The target is an immunoglobulin V-set domain-containing protein from Testudinoidea.

Target sequence: MAQSQPQEWGLAMGRAMELSGILGGSVTFPLEIPAAEQFEIAAWTVNTNSLVTVTPGKPPNVVLIDKKNYHGRLRILDESYSLQITHLRMEDTGQYRADVNTDKGSVTKRFTLRVYSKSALTQQGALLYPMSPFCTSL

Starting antibody Fv, numbered sequentially along each chain: VH: QVQLVESGGGLVKPGGSLRLSCVSSGFKFRTYHMSWVRQAPGGGLEWVANIFYNGNQIYYVDSVKGRFTSSRDNTKNSLFLQLNSLRAEDTGIYYCTRINNGLDNWGQGTLVTVSS VL: DVVLTQSPLSLPVILGQPASISCRSSQSLQNGYGNNYLNWFQQRPGQSPRRLIYKASNRDSGVPERFSGSGSGTDFTLEISRVEAEDVGIYYCMQDLENLYTFGQGTKVEIK

Predicted complex (target, then binder):
Amino acid sequence: MAQSQPQEWGLAMGRAMELSGILGGSVTFPLEIPAAEQFEIAAWTVNTNSLVTVTPGKPPNVVLIDKKNYHGRLRILDESYSLQITHLRMEDTGQYRADVNTDKGSVTKRFTLRVYSKSALTQQGALLYPMSPFCTSL
Amino acid sequence: QVQLVESGGGLVKPGGSLRLSCVSSGFKFRTYHMSWVRQAPGGGLEWVANIFYNGNQIYYVDSVKGRFTSSRDNTKNSLFLQLNSLRAEDTGIYYCTRINNGLDNWGQGTLVTVSS
Amino acid sequence: DVVLTQSPLSLPVILGQPASISCRSSQSLQNGYGNNYLNWFQQRPGQSPRRLIYKASNRDSGVPERFSGSGSGTDFTLEISRVEAEDVGIYYCMQDLENLYTFGQGTKVEIK
């Protein structure tokens, strides 16, 4: 059992969003594009490796870059363009980044994902999304 | 609508250089990865290079690595391919193509002839 | 490298009859969720290639319904249900699962 501390005052908006996942489960990285902005492209990276790039479409237009480490486990949610990883592995723990362009400019969104065994995560709500029928599979 | 127009082909001796250009219109060029494909005379298609939407990653077929360099200028909707140390087997029509679930749009091509 | 092998390389056809072109991949082109990264292109004489099919079975915009793609994994087929005179040309399959794209050798379709 781990004691958590409140985040310190002064952590900046736009720093990494903390995400937790259960081994074998799923996690969604919310892109959260403002309704007033027109989404143009998102480029997803973990640590130093490019994963996928996404442009608007129904279904979204995706170019898969990492074909070895995440083969078959990456999804793009059709409505939000958010990234989802399924069948989580301990190795998926890492620093994720979305470089997002809209008609209003560019923004980088950062996420820290930690993957836990089931017992280590039971007291914390993991950000888990069910498999959506509106996802574009990669 | 989507238009891709290649230029810069010509006749050059082995060991020479050419710079190919592709000017695009009808789409937001800056958000699309782009590709170069070539076709030898009377021959099939060969993929040459892919370049990311922002120009930060570029992939080449092995036969051109170290000799060809792709680049782009998103402010001018332009894609480039610098061809150096040209060989006879580089002769062909070079196509600029747009990556969108594969190669969805192709230019008319520009002819490169490498001959003594 | 992913090698694509087309069959036949030359295909004489009869107007109004069906025609079929095969593409076999040395590796699976399927990503595990049903997407197959296999494309078909048509190149009419004197013209640039034109995309017909993407992701094995999706017909591109403006492509006549007589063209259809099928297959999964390593074996793919392009079918023309009723050949028309404008269908003469060379047809190529291409894989875009890998970062390094590869094409089949082409199949020349000509009227008998």

Nothing here rests on binding measurements; every structure and every effect is a prediction.

Round 1 makes two changes in CDR-H2, heavy-chain F52→L and Y53→P. In the starting design, which is the first template, F52 rests against target I65, and Y53 against target I41 and A43. The pair is predicted to weaken binding severely and is dropped. No reliable binding pose emerges. Two aromatic rings leave the interface together, and proline also restricts the loop backbone, so the damage cannot be assigned to either change alone.

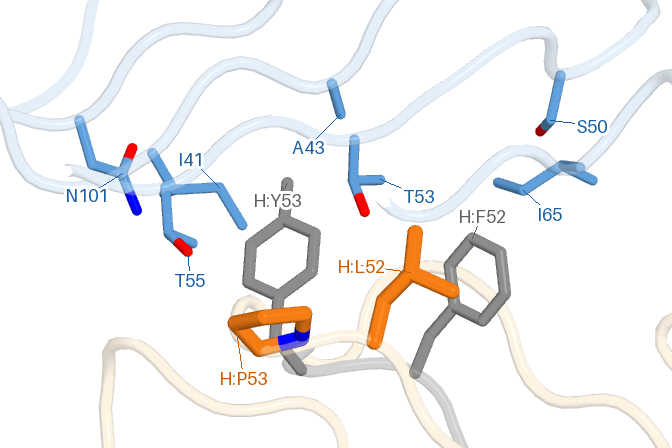
Heavy-chain F52→L and Y53→P near target I41, A43 and I65, with old side chains in gray, new ones in orange and target residues in blue. These views use one predicted model apiece and draw its polar contacts as dashes; only those that persist from model to model count as bonds in the text.

Round 2 combines heavy-chain T31→S and Y53→D. T31, in CDR-H1, lies against target E40 and I41, next to the patch that Y53 covers. The calculation strongly disfavors this variant, and the template stands. Again the complex cannot be modelled with confidence. Serine lacks threonine's methyl group, while aspartate would bring a negative charge to a nonpolar patch near the acidic E40. Either could contribute.

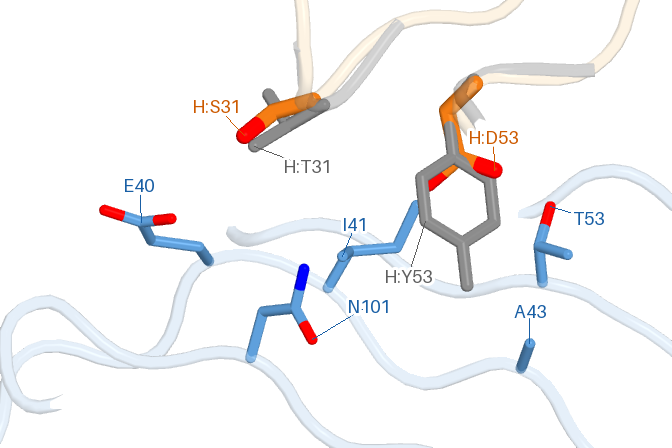
Heavy-chain T31→S and Y53→D, laid onto the template's pose, with target E40, I41 and A43.

Round 3 tries light-chain E98→D in CDR-L3, where the glutamate only grazes target K67. The change is predicted to be harmless but no improvement, so E98 stays. Aspartate makes the same marginal contact. Shortening a side chain probably matters little when its charge is preserved and it is hardly engaged.

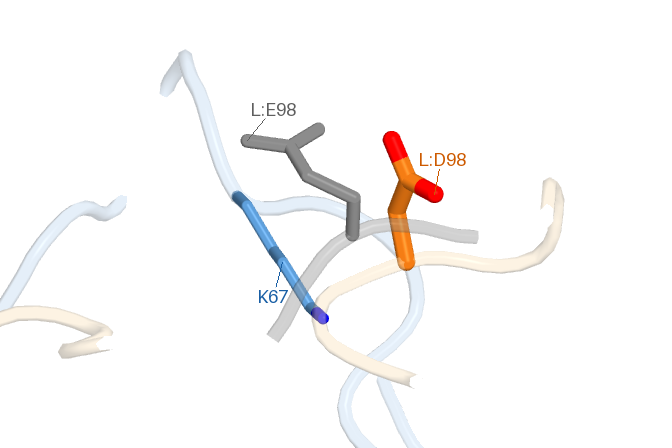
Light-chain E98→D beside target K67.

In round 4, heavy-chain T31→H accompanies heavy-chain F52→I. The threonine contacts target E40 and I41, and the phenylalanine contacts target I65. Together the changes are expected to reduce affinity, and neither is kept. There is no trustworthy pose to inspect. Histidine may be too bulky for the threonine's place, or isoleucine may be a poor substitute for a flat ring.

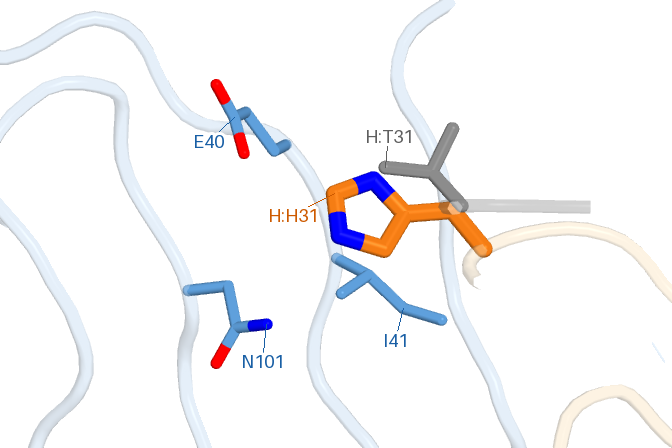
Heavy-chain T31→H with target E40 and I41.

Round 5 tests heavy-chain Y53→N by itself, replacing the ring that covers target I41 and A43. A large loss of affinity is expected, and the template keeps its tyrosine. The model finds no dependable pose. This time one position is responsible, and the likely reason is that a small polar amide cannot bury nonpolar surface as a broad ring does. Losing Y53 might therefore also be enough to explain rounds 1 and 2.

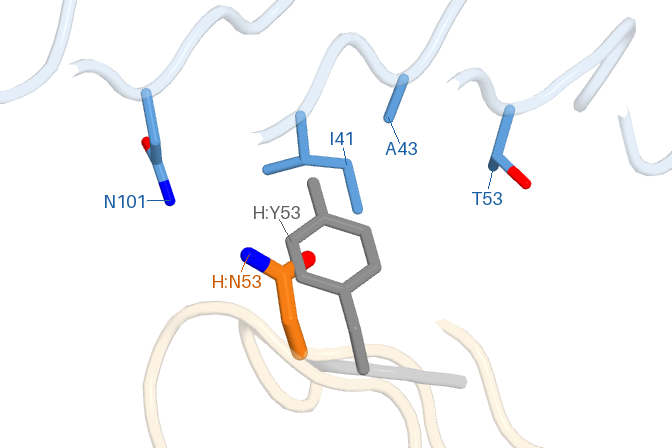
Heavy-chain Y53→N with target I41, A43 and T53.

Round 6 turns to CDR-L1 with light-chain Q30→L. The glutamine has no consistent contact with the target. The change is predicted to strengthen binding, and this variant becomes the template. Leucine makes no steady contact either, but nearby light-chain Y33 gains a hydrogen bond to the backbone of target R73. The benefit may be indirect, coming from how the loop presents its other residues.

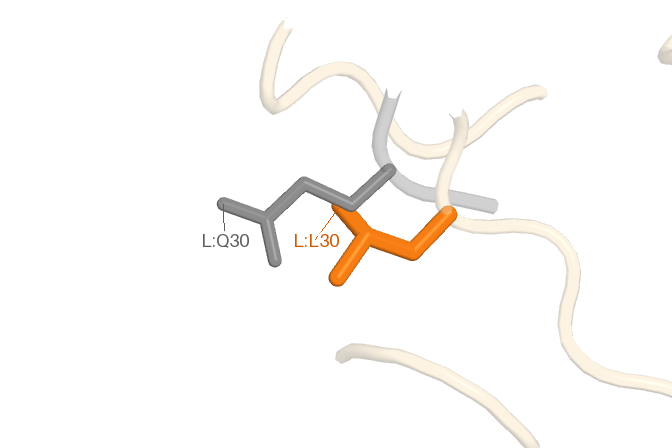
Light-chain Q30→L, with no target residue close enough to be drawn.

Round 7 exchanges one positive side chain for another, heavy-chain R30→K. This CDR-H1 arginine forms a salt bridge with target E40. Lysine is disfavored by the calculation, so arginine remains. The salt bridge survives, but light-chain Y33 loses its hydrogen bond to the target R73 backbone. Charge alone seems insufficient: arginine's longer reach and flat guanidinium group may hold E40 in a geometry that better suits the whole interface.

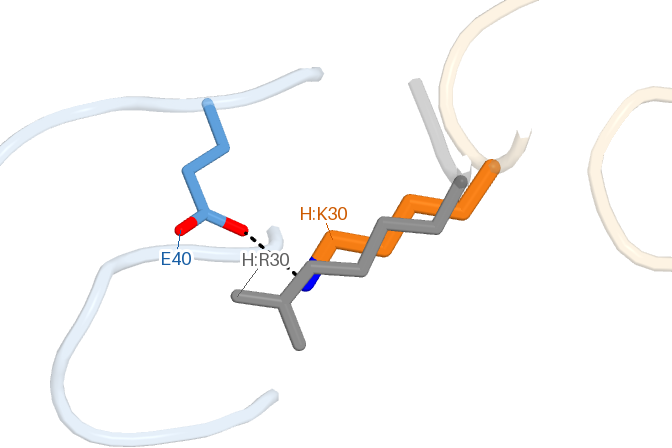
Heavy-chain R30→K facing target E40.

Round 8 pairs heavy-chain Y53→N with light-chain Y33→F. Y53 covers target I41 and A43. Y33 nestles against target L64, G72, L74 and L138 and hydrogen-bonds to the backbone of R73 and L74. The combination is predicted to be very harmful and is discarded. It yields no credible pose. Phenylalanine lacks the hydroxyl that lets a tyrosine side chain form hydrogen bonds, but Y53→N carries a large predicted penalty even alone, so this round cannot tell us what that hydroxyl is worth.

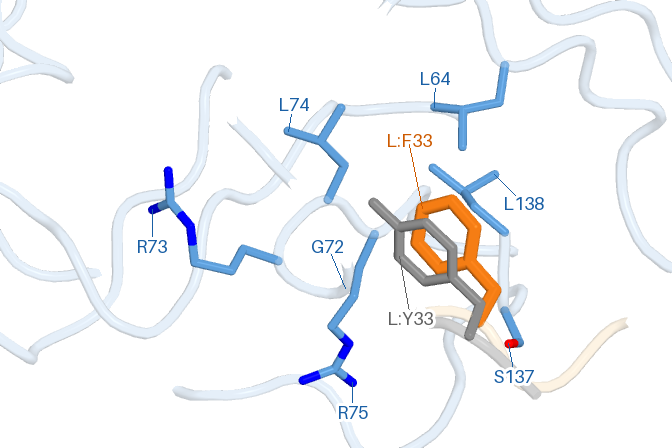
Light-chain Y33→F, laid onto the template's pose, with target L64, G72, R73, L74 and L138.

Round 9 introduces heavy-chain N100→G in CDR-H3. The asparagine hydrogen-bonds to target N61 in the starting design but has no steady partner in the current template. Glycine is expected to enhance affinity and is carried forward. It only brushes target V63. Elsewhere, heavy-chain Y53 extends its packing to target T53, while light-chain Y33 gives up its bond to the R73 backbone. Removing an idle polar side chain may let the heavy chain settle more snugly.

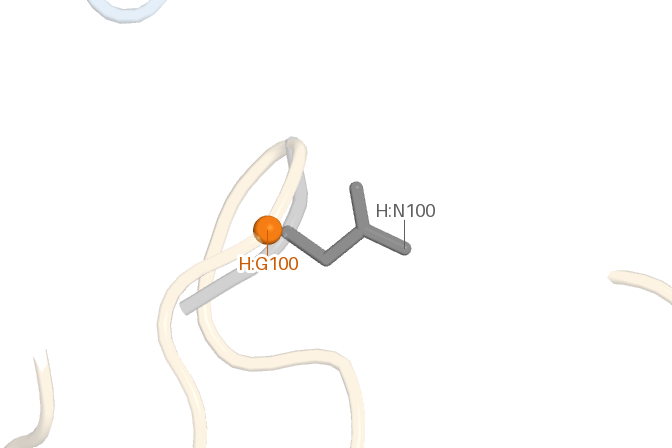
Heavy-chain N100→G, with no target residue near enough to be shown.

Round 10 changes both chains, with heavy-chain Y59→L in CDR-H2 and light-chain Y37→W in CDR-L1. Each tyrosine is at the edge of contact, Y59 with target I65 and Y37 with target L64. The calculation favors the pair, and both changes enter the template. L59 has no regular contact, whereas W37 lies against target K67. Light-chain N31 and Y33 gain hydrogen bonds to the backbone of target K67 and N69, respectively. In exchange, heavy-chain K28 loses its salt bridge with target E40, and light-chain L97 loses its backbone hydrogen bond to K67. Tryptophan's broad face suits the long aliphatic stem of a lysine and may help seat CDR-L1 on this target loop, although neither change is tested alone.

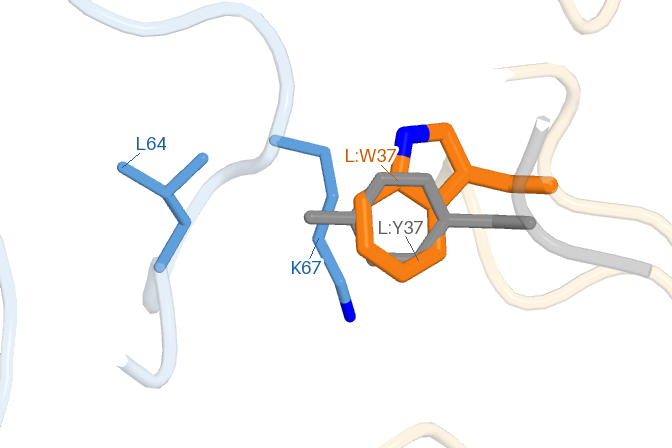
Light-chain Y37→W with target L64 and K67.

Round 11 applies heavy-chain R30→Y to the arginine that pairs with target E40. Binding is predicted to weaken sharply, and the template is unchanged. Tyrosine touches E40 and hydrogen-bonds to it, but the salt bridge is gone, as is the bond from light-chain Y33 to the target N69 backbone. Taken with round 7, this suggests that positive charge matters here and that arginine presents it better than lysine.

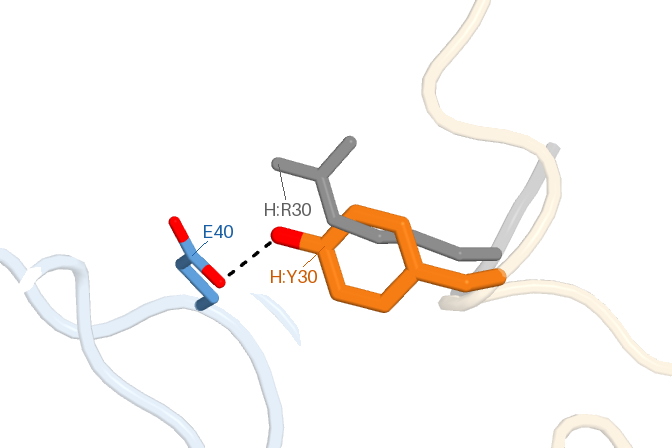
Heavy-chain R30→Y facing target E40.

Round 12 examines heavy-chain Y53→L, with the tyrosine now spanning target I41, A43 and T53. The change is predicted to be harmful and is not adopted. Of those partners, leucine keeps only A43. Heavy-chain H33 loses its hydrogen bond to target T53, and light-chain Y33 loses its bond to the N69 backbone. New contacts appear, with heavy-chain Q57 hydrogen-bonding to target N49 and the S50 backbone and light-chain E98 leaning on target K68, but they evidently do not compensate. Leucine has the nonpolar character that asparagine lacks, yet it seems too small to cover the patch.

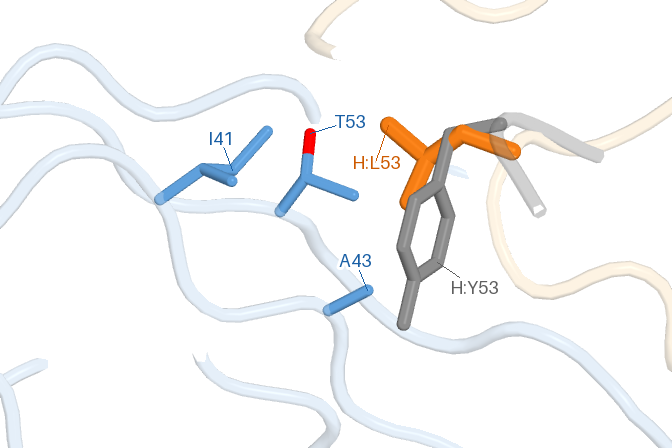
Heavy-chain Y53→L with target I41, A43 and T53, the old binder laid onto the new pose.

Round 13 makes heavy-chain H33→Y in CDR-H1. The histidine hydrogen-bonds to target T53 and fits against T53 and V63. This is expected to reduce affinity greatly, so H33 is retained. Tyrosine still touches T53 and reaches I65, but it loses both the hydrogen bond and the V63 contact. The compact imidazole probably places a nitrogen just where T53 needs a partner, while tyrosine's hydroxyl sits too far out.

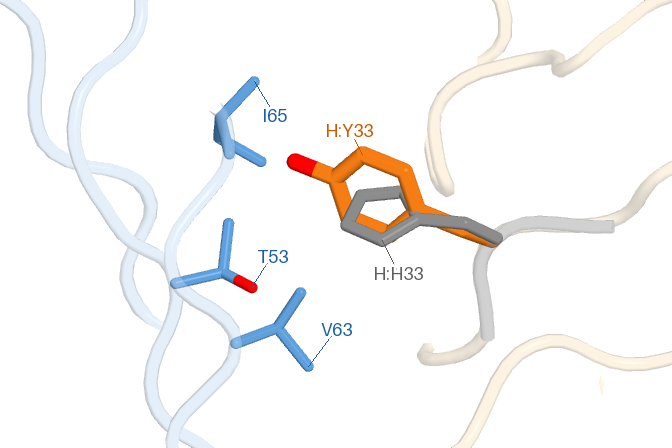
Heavy-chain H33→Y among target T53, V63 and I65.

Round 14 places alanine at two sites, heavy-chain K28→A and light-chain G32→A. K28 now makes only glancing contact with target E40, and G32 lightly touches target H71 and G72. The pair is strongly disfavored by the calculation and is set aside. No pose is reliable, and the loss of such faint contacts does not explain the result. K28 may attract E40 from a distance, or CDR-L1 may need a backbone shape that is easy only for glycine.

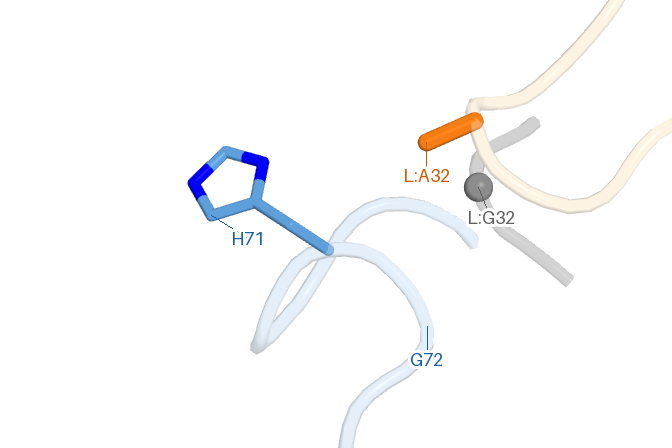
Light-chain G32→A, laid onto the template's pose, near target H71 and G72.

Round 15 tries light-chain Y101→R in CDR-L3, where the tyrosine has no lasting contact with the target. Predicted affinity is essentially unchanged, and the template keeps Y101. The arginine comes close to the likewise positive target K67, while light-chain D96 gains a salt bridge with that same lysine. The repulsion and the attraction may roughly cancel.

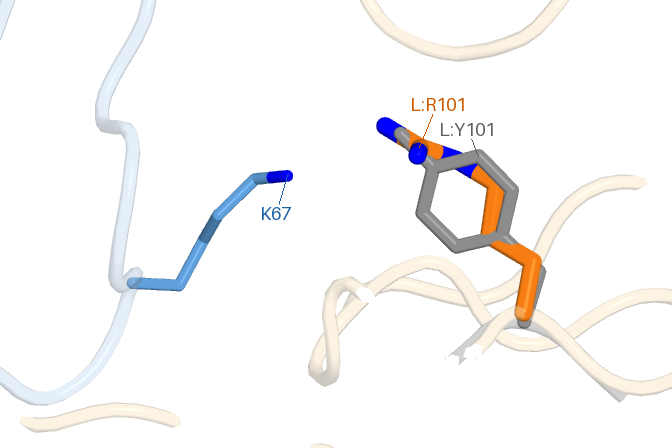
Light-chain Y101→R near target K67.

Round 16 introduces light-chain Y33→E. The tyrosine sits against target L64, G72 and L74 and hydrogen-bonds to the backbone of N69 and L74. The calculation predicts much weaker binding, and the change is rejected. Glutamate scarcely reaches L64, G72 and L74 and makes neither hydrogen bond. Light-chain L97 also loses its packing against target K68. A flexible, charged side chain appears ill suited to a site bordered by leucines, where tyrosine supplies both nonpolar surface and hydrogen bonding.

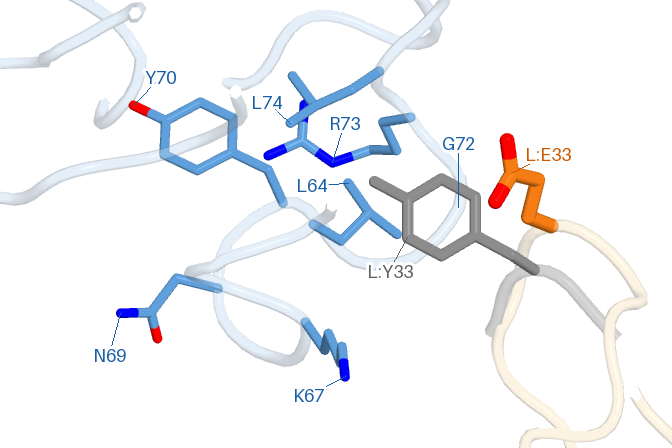
Light-chain Y33→E with target L64, N69, G72 and L74.

Round 17 tests light-chain G32→Y, at the glycine that skims target H71 and G72. It is predicted to be highly harmful, and glycine stays. The new ring does pack against H71, but light-chain N31 and Y33 lose their bonds to the backbone of target K67 and N69, and heavy-chain Y53 loses touch with target T53. The side chain probably distorts CDR-L1 or props the binder away from the surface. A need for glycine would also fit round 14, though the second change there leaves that uncertain.

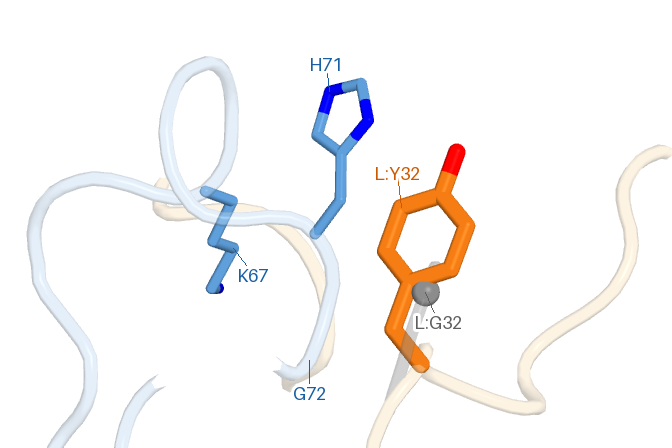
Light-chain G32→Y with target K67, H71 and G72.

The best design overall is the template from round 10, which carries light-chain Q30→L and Y37→W and heavy-chain Y59→L and N100→G. It is predicted to bind far more strongly than the starting design, and its interface is modelled with confidence.

Final sequence: VH: QVQLVESGGGLVKPGGSLRLSCVSSGFKFRTYHMSWVRQAPGGGLEWVANIFYNGNQILYVDSVKGRFTSSRDNTKNSLFLQLNSLRAEDTGIYYCTRIGNGLDNWGQGTLVTVSS VL: DVVLTQSPLSLPVILGQPASISCRSSQSLLNGYGNNWLNWFQQRPGQSPRRLIYKASNRDSGVPERFSGSGSGTDFTLEISRVEAEDVGIYYCMQDLENLYTFGQGTKVEIK

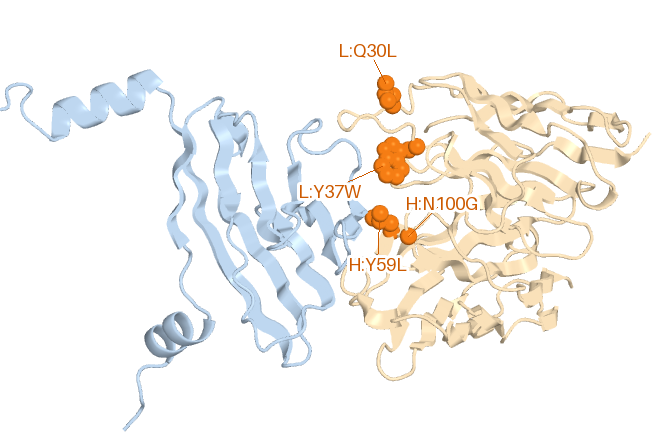
The whole final complex, with the target in pale blue, the binder in pale orange and the side chains that differ from the start as orange spheres.

On the target's strands, the predictions favor arginine at heavy-chain 30 for a salt bridge with E40, histidine at heavy-chain 33 to hydrogen-bond with T53 and pack against V63, and a broad aromatic ring at heavy-chain 53 to cover I41, A43 and T53. Heavy-chain T31, F52 and Q57 complete this side of the interface by engaging target E40, I41, S50 and I65, although none is tested alone.

Around the target loop from I65 to R73, the predictions favor tyrosine at light-chain 33, packed against L64, G72 and L74 and bonded to the target backbone, with glycine beside it at position 32. Light-chain W37, favored together with heavy-chain L59, lies on target K67. Light-chain N31, D96 and N99 add hydrogen bonds involving backbone atoms at K67 and I65, while L97 packs against target K68 and E98 forms a salt bridge with it.

The calculations argue against smaller or charged replacements for heavy-chain Y53 and light-chain Y33, against lysine or tyrosine at heavy-chain 30, and against added bulk at heavy-chain 33 or light-chain 32. They favor keeping these core residues and adjusting positions with little or no direct contact, as with leucine at light-chain 30 and glycine at heavy-chain 100.